# Editing an antibody Fv against an Actinocatenispora SH3 domain-containing protein

The target was an SH3 domain-containing protein from Actinocatenispora, possibly a single domain of it: MLDTPSMSAVCGELPRAGETVLIGPSAGPHFAHSYWFRVSAVRPSGESGWVYLDGIDPLTDDSIERSLFVRIEGLVIRR

The starting antibody Fv was: VH: QITLKESGPTLVKPTQTLTLTCTFSGFSLTTSGIEVSWIRQPPGKALEWLASIWGDDDKEYNPSLKSRLTVTKDTSKNQVVLTMTNMDPVDTATYYCARIRYTALGYWGQGTLVTVSS VL: DIQMTQSPSSLSTSVGDRVTITCRASQDIFTVLAWYQQKPGKAPKLLIYDASNLQSGVASRFSGSGSGTDFTFTISSLQPEDVATYFCQQSLGSPWTFGQGTKLEIK

Predicted structure:
Amino acid sequence: MLDTPSMSAVCGELPRAGETVLIGPSAGPHFAHSYWFRVSAVRPSGESGWVYLDGIDPLTDDSIERSLFVRIEGLVIRR
Amino acid sequence: QITLKESGPTLVKPTQTLTLTCTFSGFSLTTSGIEVSWIRQPPGKALEWLASIWGDDDKEYNPSLKSRLTVTKDTSKNQVVLTMTNMDPVDTATYYCARIRYTALGYWGQGTLVTVSS
Amino acid sequence: DIQMTQSPSSLSTSVGDRVTITCRASQDIFTVLAWYQQKPGKAPKLLIYDASNLQSGVASRFSGSGSGTDFTFTISSLQPEDVATYFCQQSLGSPWTFGQGTKLEIK
């Protein structure tokens, strides 16, 4: 058993472009489904504790880039 | 309708290189939000994740096997290719390709059994 | 690596019975856990993702719960077609790891 994870997940940090985050109720009450979202850009939102994450929506499979409004404190990042 | 199918040799000798192809339909592996993975299952044992490739060509490998694995894609053919070097009898397993849905592997190929024997 | 340990390893019970299978992660995986069903000679079928979310087209007798390190999978009333091996998987940390499986049989 590893004493620490080889790829630590973190919660409550600002993600970087290229990272994968968990979108779901912990990232905001407006999200109905939990899914992995690959971040292409992080943009300020003007609302304290919240940011916009740009990326391709894997659920629609339409290759349209979306901007997701997410709460940083509840955001899980897979590293 | 999303489908995936594995193809390649069913018998490989020790030390040889295995090349498996996943041919899929119903989606394109061209967007950064889509991921295809390779997983294997030795007979009677747990599944083991091997590698993943994203639509933007980013790749991730199981660290215990990374020196032996290469994953690539050919988007014009809707294919993902896994290469695994220096095969050993312990690598005998059913090999699957799968696509992510939500946080988990929602779409699977039927699998192909690869036997490594002299 | 994050190790996934299932209990029990096998289970034999009757049609209509409630089935409970547990999965323990060696470290906190939040809710990033899936449950799969696998029948002999077939690929795994996703039943539950993110600990408790039922995959589309999956019967409502299947459910999951838990967070952190302890997770539970339940079949509320066992049906003959539920004979299979069930296993959990974490996809939070690389490498993704699977439980060893629980073989479910009907008496």

Binder residues carry H: or L: for the heavy or light chain, and target residues have no prefix. Numbering is sequential along each chain. All structures and outcomes were computed, and none was confirmed by experiment.

The site spanned strands bearing Y35, W36, R38 and I56, together with neighboring loops. Heavy-chain CDR3 lay along H33 to W36, heavy-chain carboxylates paired with R38 and R78, and the light chain reached A9, C11, W36 and V76.

## H:T31N

H:T31, in CDR-H1, rested against I56 and S63. Once it became asparagine, the predicted interaction was greatly strengthened, and this candidate became the running best.

H:N31 kept only the I56 contact, but hydrogen bonds appeared from the H:S32 backbone to R38 and between the backbones of L:L92 and R79. Removing threonine's branch near the backbone may have let the binder settle differently.

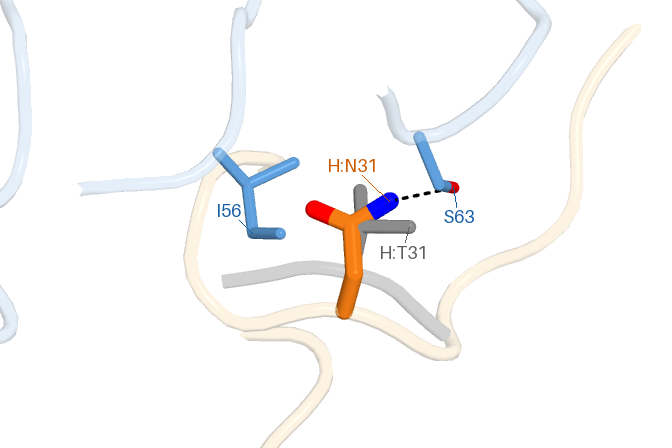
H:T31N beside I56 and S63, with the old side chain gray, the new one orange and target residues blue. Each close-up shows one of several predicted models, with close polar atoms joined by dashes; some don't hold up in repeat predictions, and the text doesn't count them.

## H:R99F + L:S91I

In the two CDR3 loops, H:R99 grazed P58, and L:S91 grazed W36 and R78. The edits rendered the modelled binder about as sticky as before and were dropped.

H:F99 found no steady partner. The L:I91 backbone bonded to R78 and CDR-H1 gained contacts with T60 and D61, while H:S32 lost its bond to R38. Gains and losses may have cancelled.

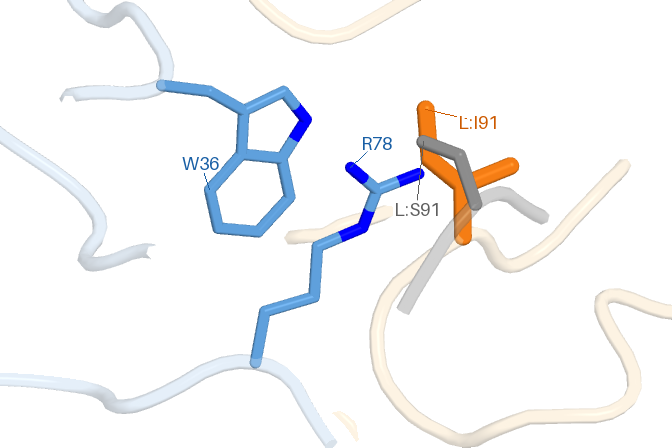
L:S91I beside W36 and R78.

## H:Y102N + L:N53K

H:Y102, in CDR-H3, lay against H33, S34, Y35 and L59 and paired backbones with W36. L:N53, in CDR-L2, skimmed S34. In summary, the pair was a predicted setback and was discarded.

H:N102 kept the backbone pairing and bonded to the S34 backbone, while L:K53 remained peripheral. Lost aromatic packing was the likelier cause, though neither edit was tested alone.

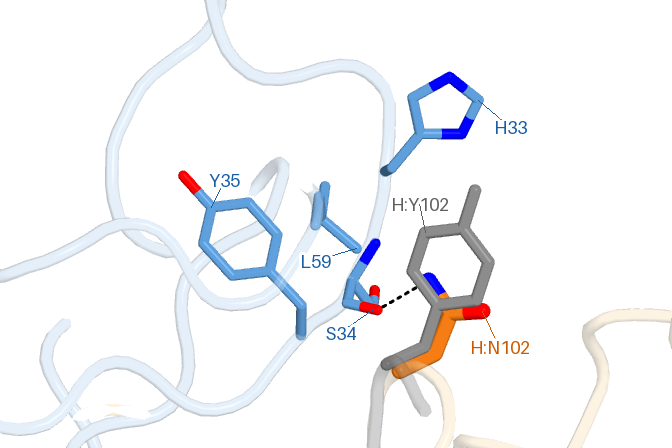
H:Y102N among H33, S34, Y35 and L59.

## H:N31T + H:S32T

In CDR-H1, H:N31 touched I56 and the H:S32 backbone bonded to R38. What the two threonines did was sharply reduce predicted binding, so neither was kept.

H:T31 bonded to S63 and H:T32 leaned on R38, but both hydrogen bonds that had accompanied H:T31N vanished. Undoing that edit plausibly explained much of the decline.

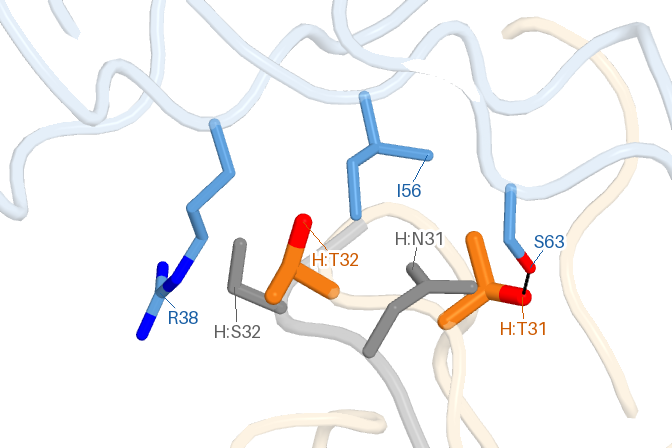
H:N31T + H:S32T beside R38, I56 and S63.

## L:L92W

L:L92, in CDR-L3, paired backbones with R79. Once tryptophan replaced it, the predicted interaction was severely undermined, and leucine stayed.

The binder could not be placed reliably, so its new contacts were unknown. The indole may have been too bulky.

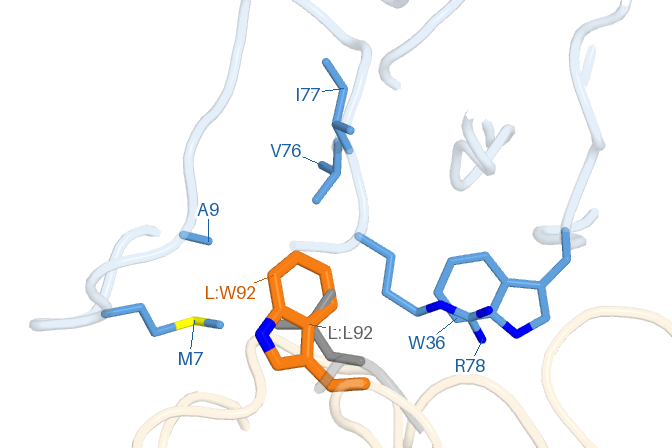
L:L92W with M7, A9, W36, V76, I77 and R78.

## H:E60G + L:S94D

H:E60, in CDR-H2, now only brushed R78 and R79, while L:S94, in CDR-L3, paired backbones with R79. The edits left the binder no more or less sticky in the prediction and were set aside.

H:G60 made no lasting contact. L:D94 added packing against R79 and kept the backbone bond, which apparently did not require serine.

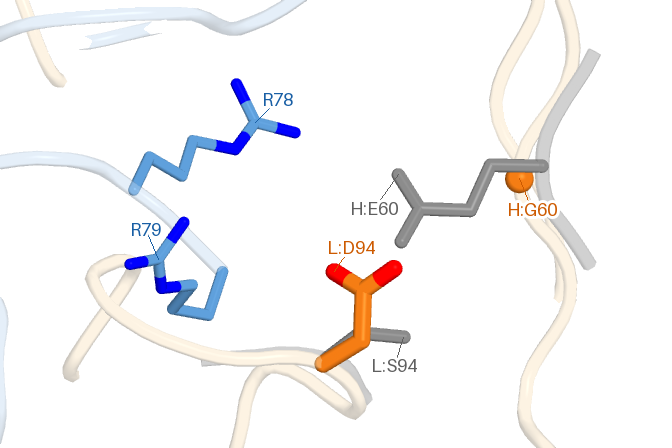
H:E60G + L:S94D near R78 and R79.

## L:Y49T + L:S91Y

Framework residue L:Y49 lightly touched H33 and S34, as L:S91 did W36 and R78. The computed verdict was a large setback, and the running best stood.

No trustworthy arrangement of the complex emerged. Tyrosine might have crowded W36, but this candidate could not separate the two edits.

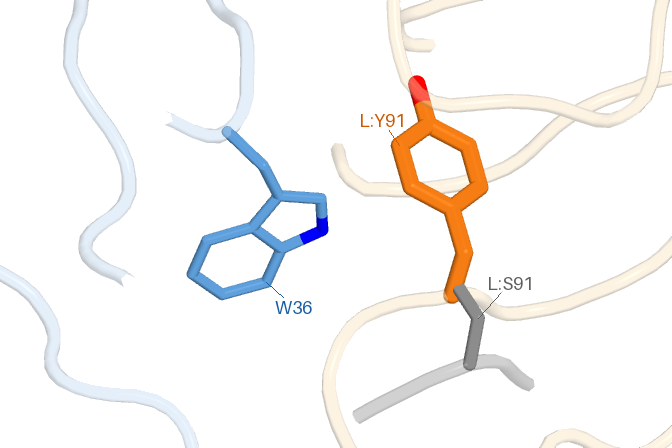
L:S91Y beside W36.

## H:G33D

H:G33, in CDR-H1, scarcely reached I56 and P58. Basically, aspartate left predicted binding as it was, and glycine was retained.

H:D33 pressed against both residues. The cost of putting a charge beside nonpolar groups perhaps offset the added contact.

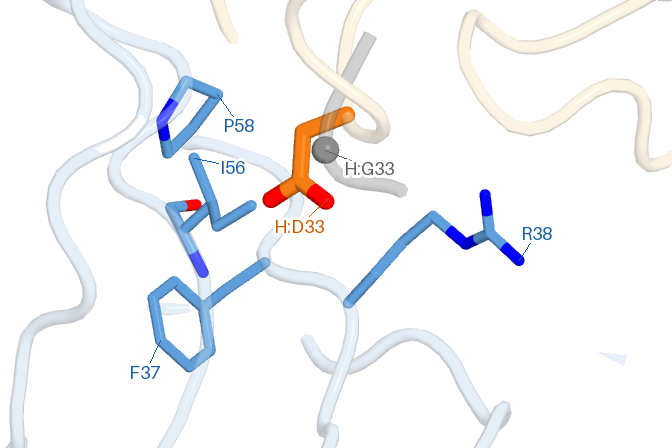
H:G33D with F37, R38, I56 and P58.

## H:N31D

H:N31 sat against I56. Once its amide became a carboxylate, the modelled interaction was weakened, so asparagine remained.

H:D31 touched I56 and bonded to S63, while H:S32 lost its bond to R38. Like threonine, aspartate engaged S63 and fared worse than asparagine, suggesting that this contact went with a less favorable loop position.

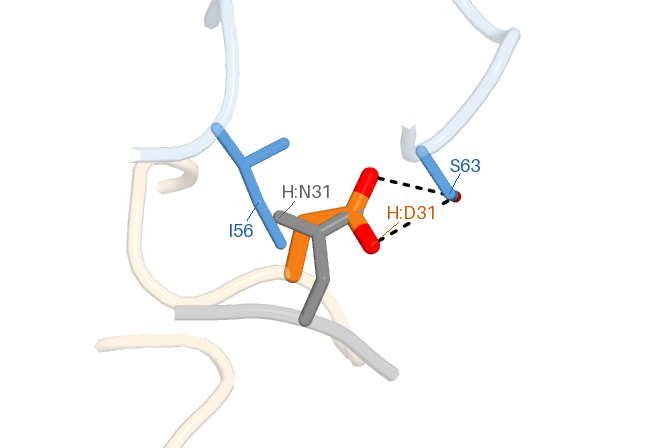
H:N31D beside I56 and S63.

## L:V32P

L:V32, in CDR-L1, leaned on W36. Proline rendered the modelled binder stickier and joined H:N31 in the running best.

L:P32 preserved that contact, and L:S91 gained a hydrogen bond to W36. Proline's compact ring restricts the backbone and may have steadied the loop beside the tryptophan.

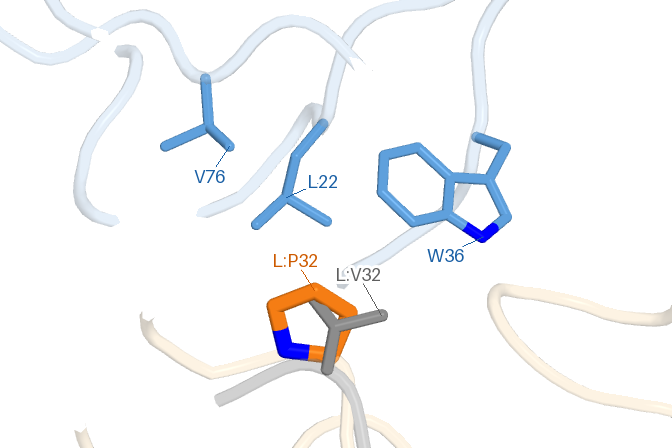
L:V32P with L22, W36 and V76.

## L:F30Y + L:P32L

In CDR-L1, L:F30 covered C11 and V76, and L:P32 met W36. The pair amounted to a major predicted setback and was rejected.

L:L32 reached L22 as well as W36, but L:Y30 retained only a glancing contact with C11. Backbone hydrogen bonds from H:S32 to R38 and H:T103 to W36 also disappeared. A hydroxyl on a nonpolar patch, a larger residue beside W36, or both may have disturbed the fit.

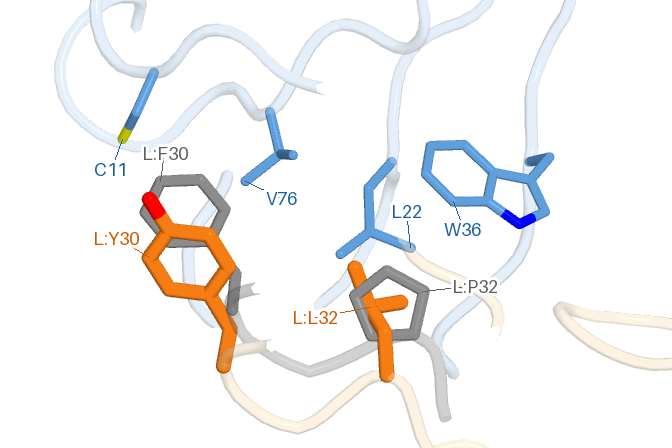
L:F30Y + L:P32L with C11, L22, W36 and V76.

## L:D28R

L:D28, in CDR-L1, hardly touched M7. What the charge reversal did was reduce predicted binding, and it was not carried forward.

L:R28 had no stable partner. L:P32 gained L22, but L:S91 lost its bond to W36. Local contacts did not explain the result, although added positive charge might suit this arginine-bearing site poorly.

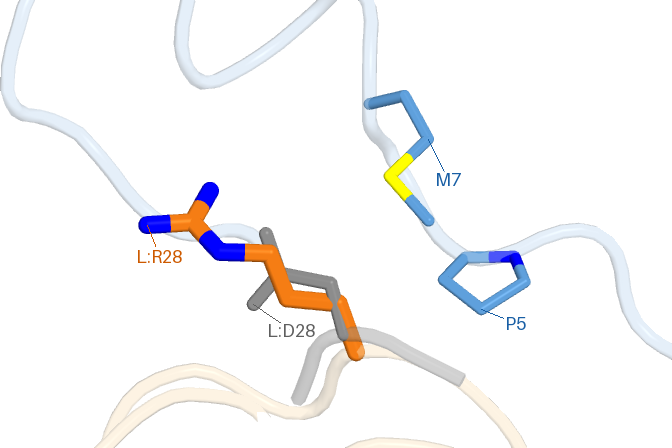
L:D28R near P5 and M7.

## L:Y49T

In the running best, L:Y49 now rested on S34. Once threonine was introduced alone, the predicted interaction was essentially preserved, and tyrosine stayed.

L:T49 lost steady contact and L:L92 left A9, while L:F30 gained L22 and S26. This tolerance pointed to L:S91Y as the problem in the earlier pair, although that candidate lacked L:P32.

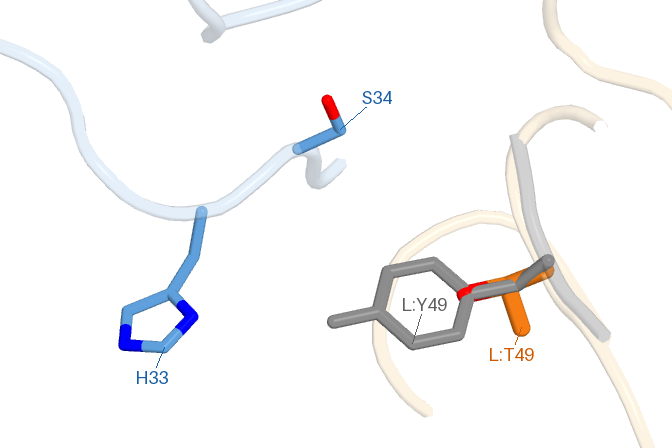
L:Y49T near H33 and S34.

## H:Y102R

The H:Y102 ring lay among H33, S34, Y35 and L59. Arginine rendered the binder less sticky in the prediction and was discarded.

H:R102 kept most of those contacts and the backbone pairing with W36, but the binder shifted. H:E60 replaced H:E35 as the salt-bridge partner of R78, and CDR-H1 lost contacts with I56 and R38. Together with the asparagine candidate, this suggested that a flat, neutral ring fitted better here.

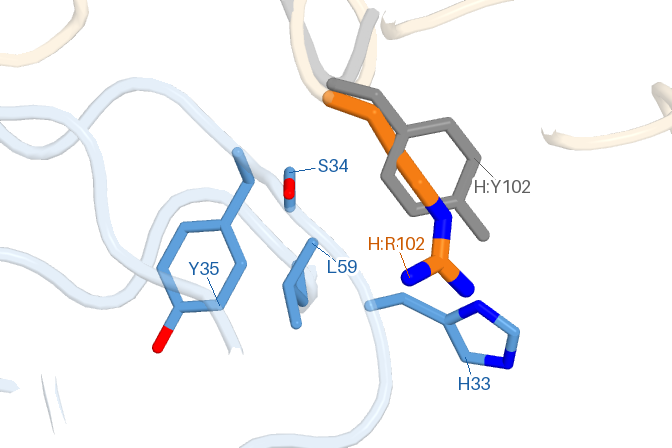
H:Y102R among H33, S34, Y35 and L59.

## H:W54L + L:L92I

H:W54, in CDR-H2, lay against R38, while L:L92 touched A9 and paired backbones with R79. In summary, this was a predicted improvement, and both edits were kept.

H:L54 still met R38, and L:I92 added W36 to leucine's contacts. H:N31 moved from I56 to D61, H:R101 bonded to the L59 backbone, and L:P32 reached L22. R38 lost its bond to H:S32 and its salt bridge with H:D56. Closer packing around W36 may have outweighed those losses, but neither edit could be credited alone.

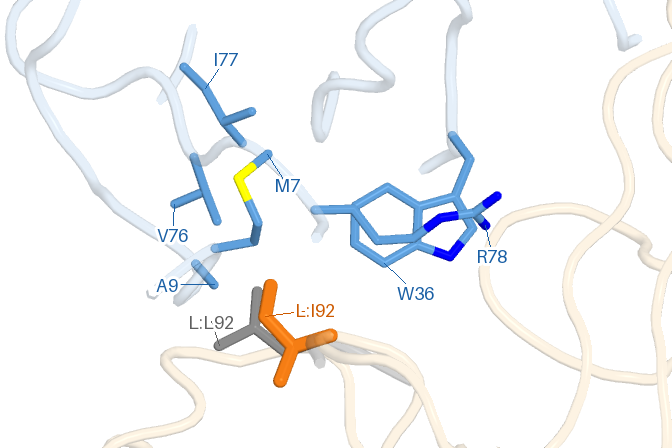
L:L92I with M7, A9, W36, V76, I77 and R78.

## H:T31N + H:W54L + L:V32P + L:L92I

The best design overall carried these four edits, had a confidently modelled interface and was predicted to bind far better than the start: VH: QITLKESGPTLVKPTQTLTLTCTFSGFSLTNSGIEVSWIRQPPGKALEWLASILGDDDKEYNPSLKSRLTVTKDTSKNQVVLTMTNMDPVDTATYYCARIRYTALGYWGQGTLVTVSS VL: DIQMTQSPSSLSTSVGDRVTITCRASQDIFTPLAWYQQKPGKAPKLLIYDASNLQSGVASRFSGSGSGTDFTFTISSLQPEDVATYFCQQSIGSPWTFGQGTKLEIK

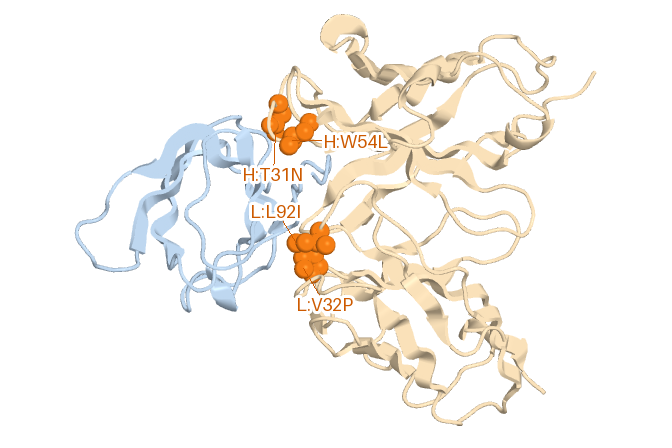
The final complex, with the target pale blue, the binder pale orange and the side chains that differ from the start as orange spheres.

## What this target wants from a binder

The predictions favored snug packing around W36: tyrosine at H:102 beside H:T103, compact proline at L:32 and an aliphatic residue at L:92, with L:F30 covering C11 and V76. Around that center, the best design paired H:D58 with R38 and H:E35 with R78, and held R79 through the backbones of L:I92 and L:S94. Asparagine was preferred to threonine or aspartate at H:31. Leucine sufficed at H:54 alongside L:I92, and the ring at L:49 was dispensable.

The predictions disfavored tryptophan at L:92 and arginine at L:28 or H:102. On the weaker evidence of paired edits, they also argued against H:Y102N, L:S91Y and L:F30Y + L:P32L. Extra contact alone, as at H:33, brought no expected gain in binding.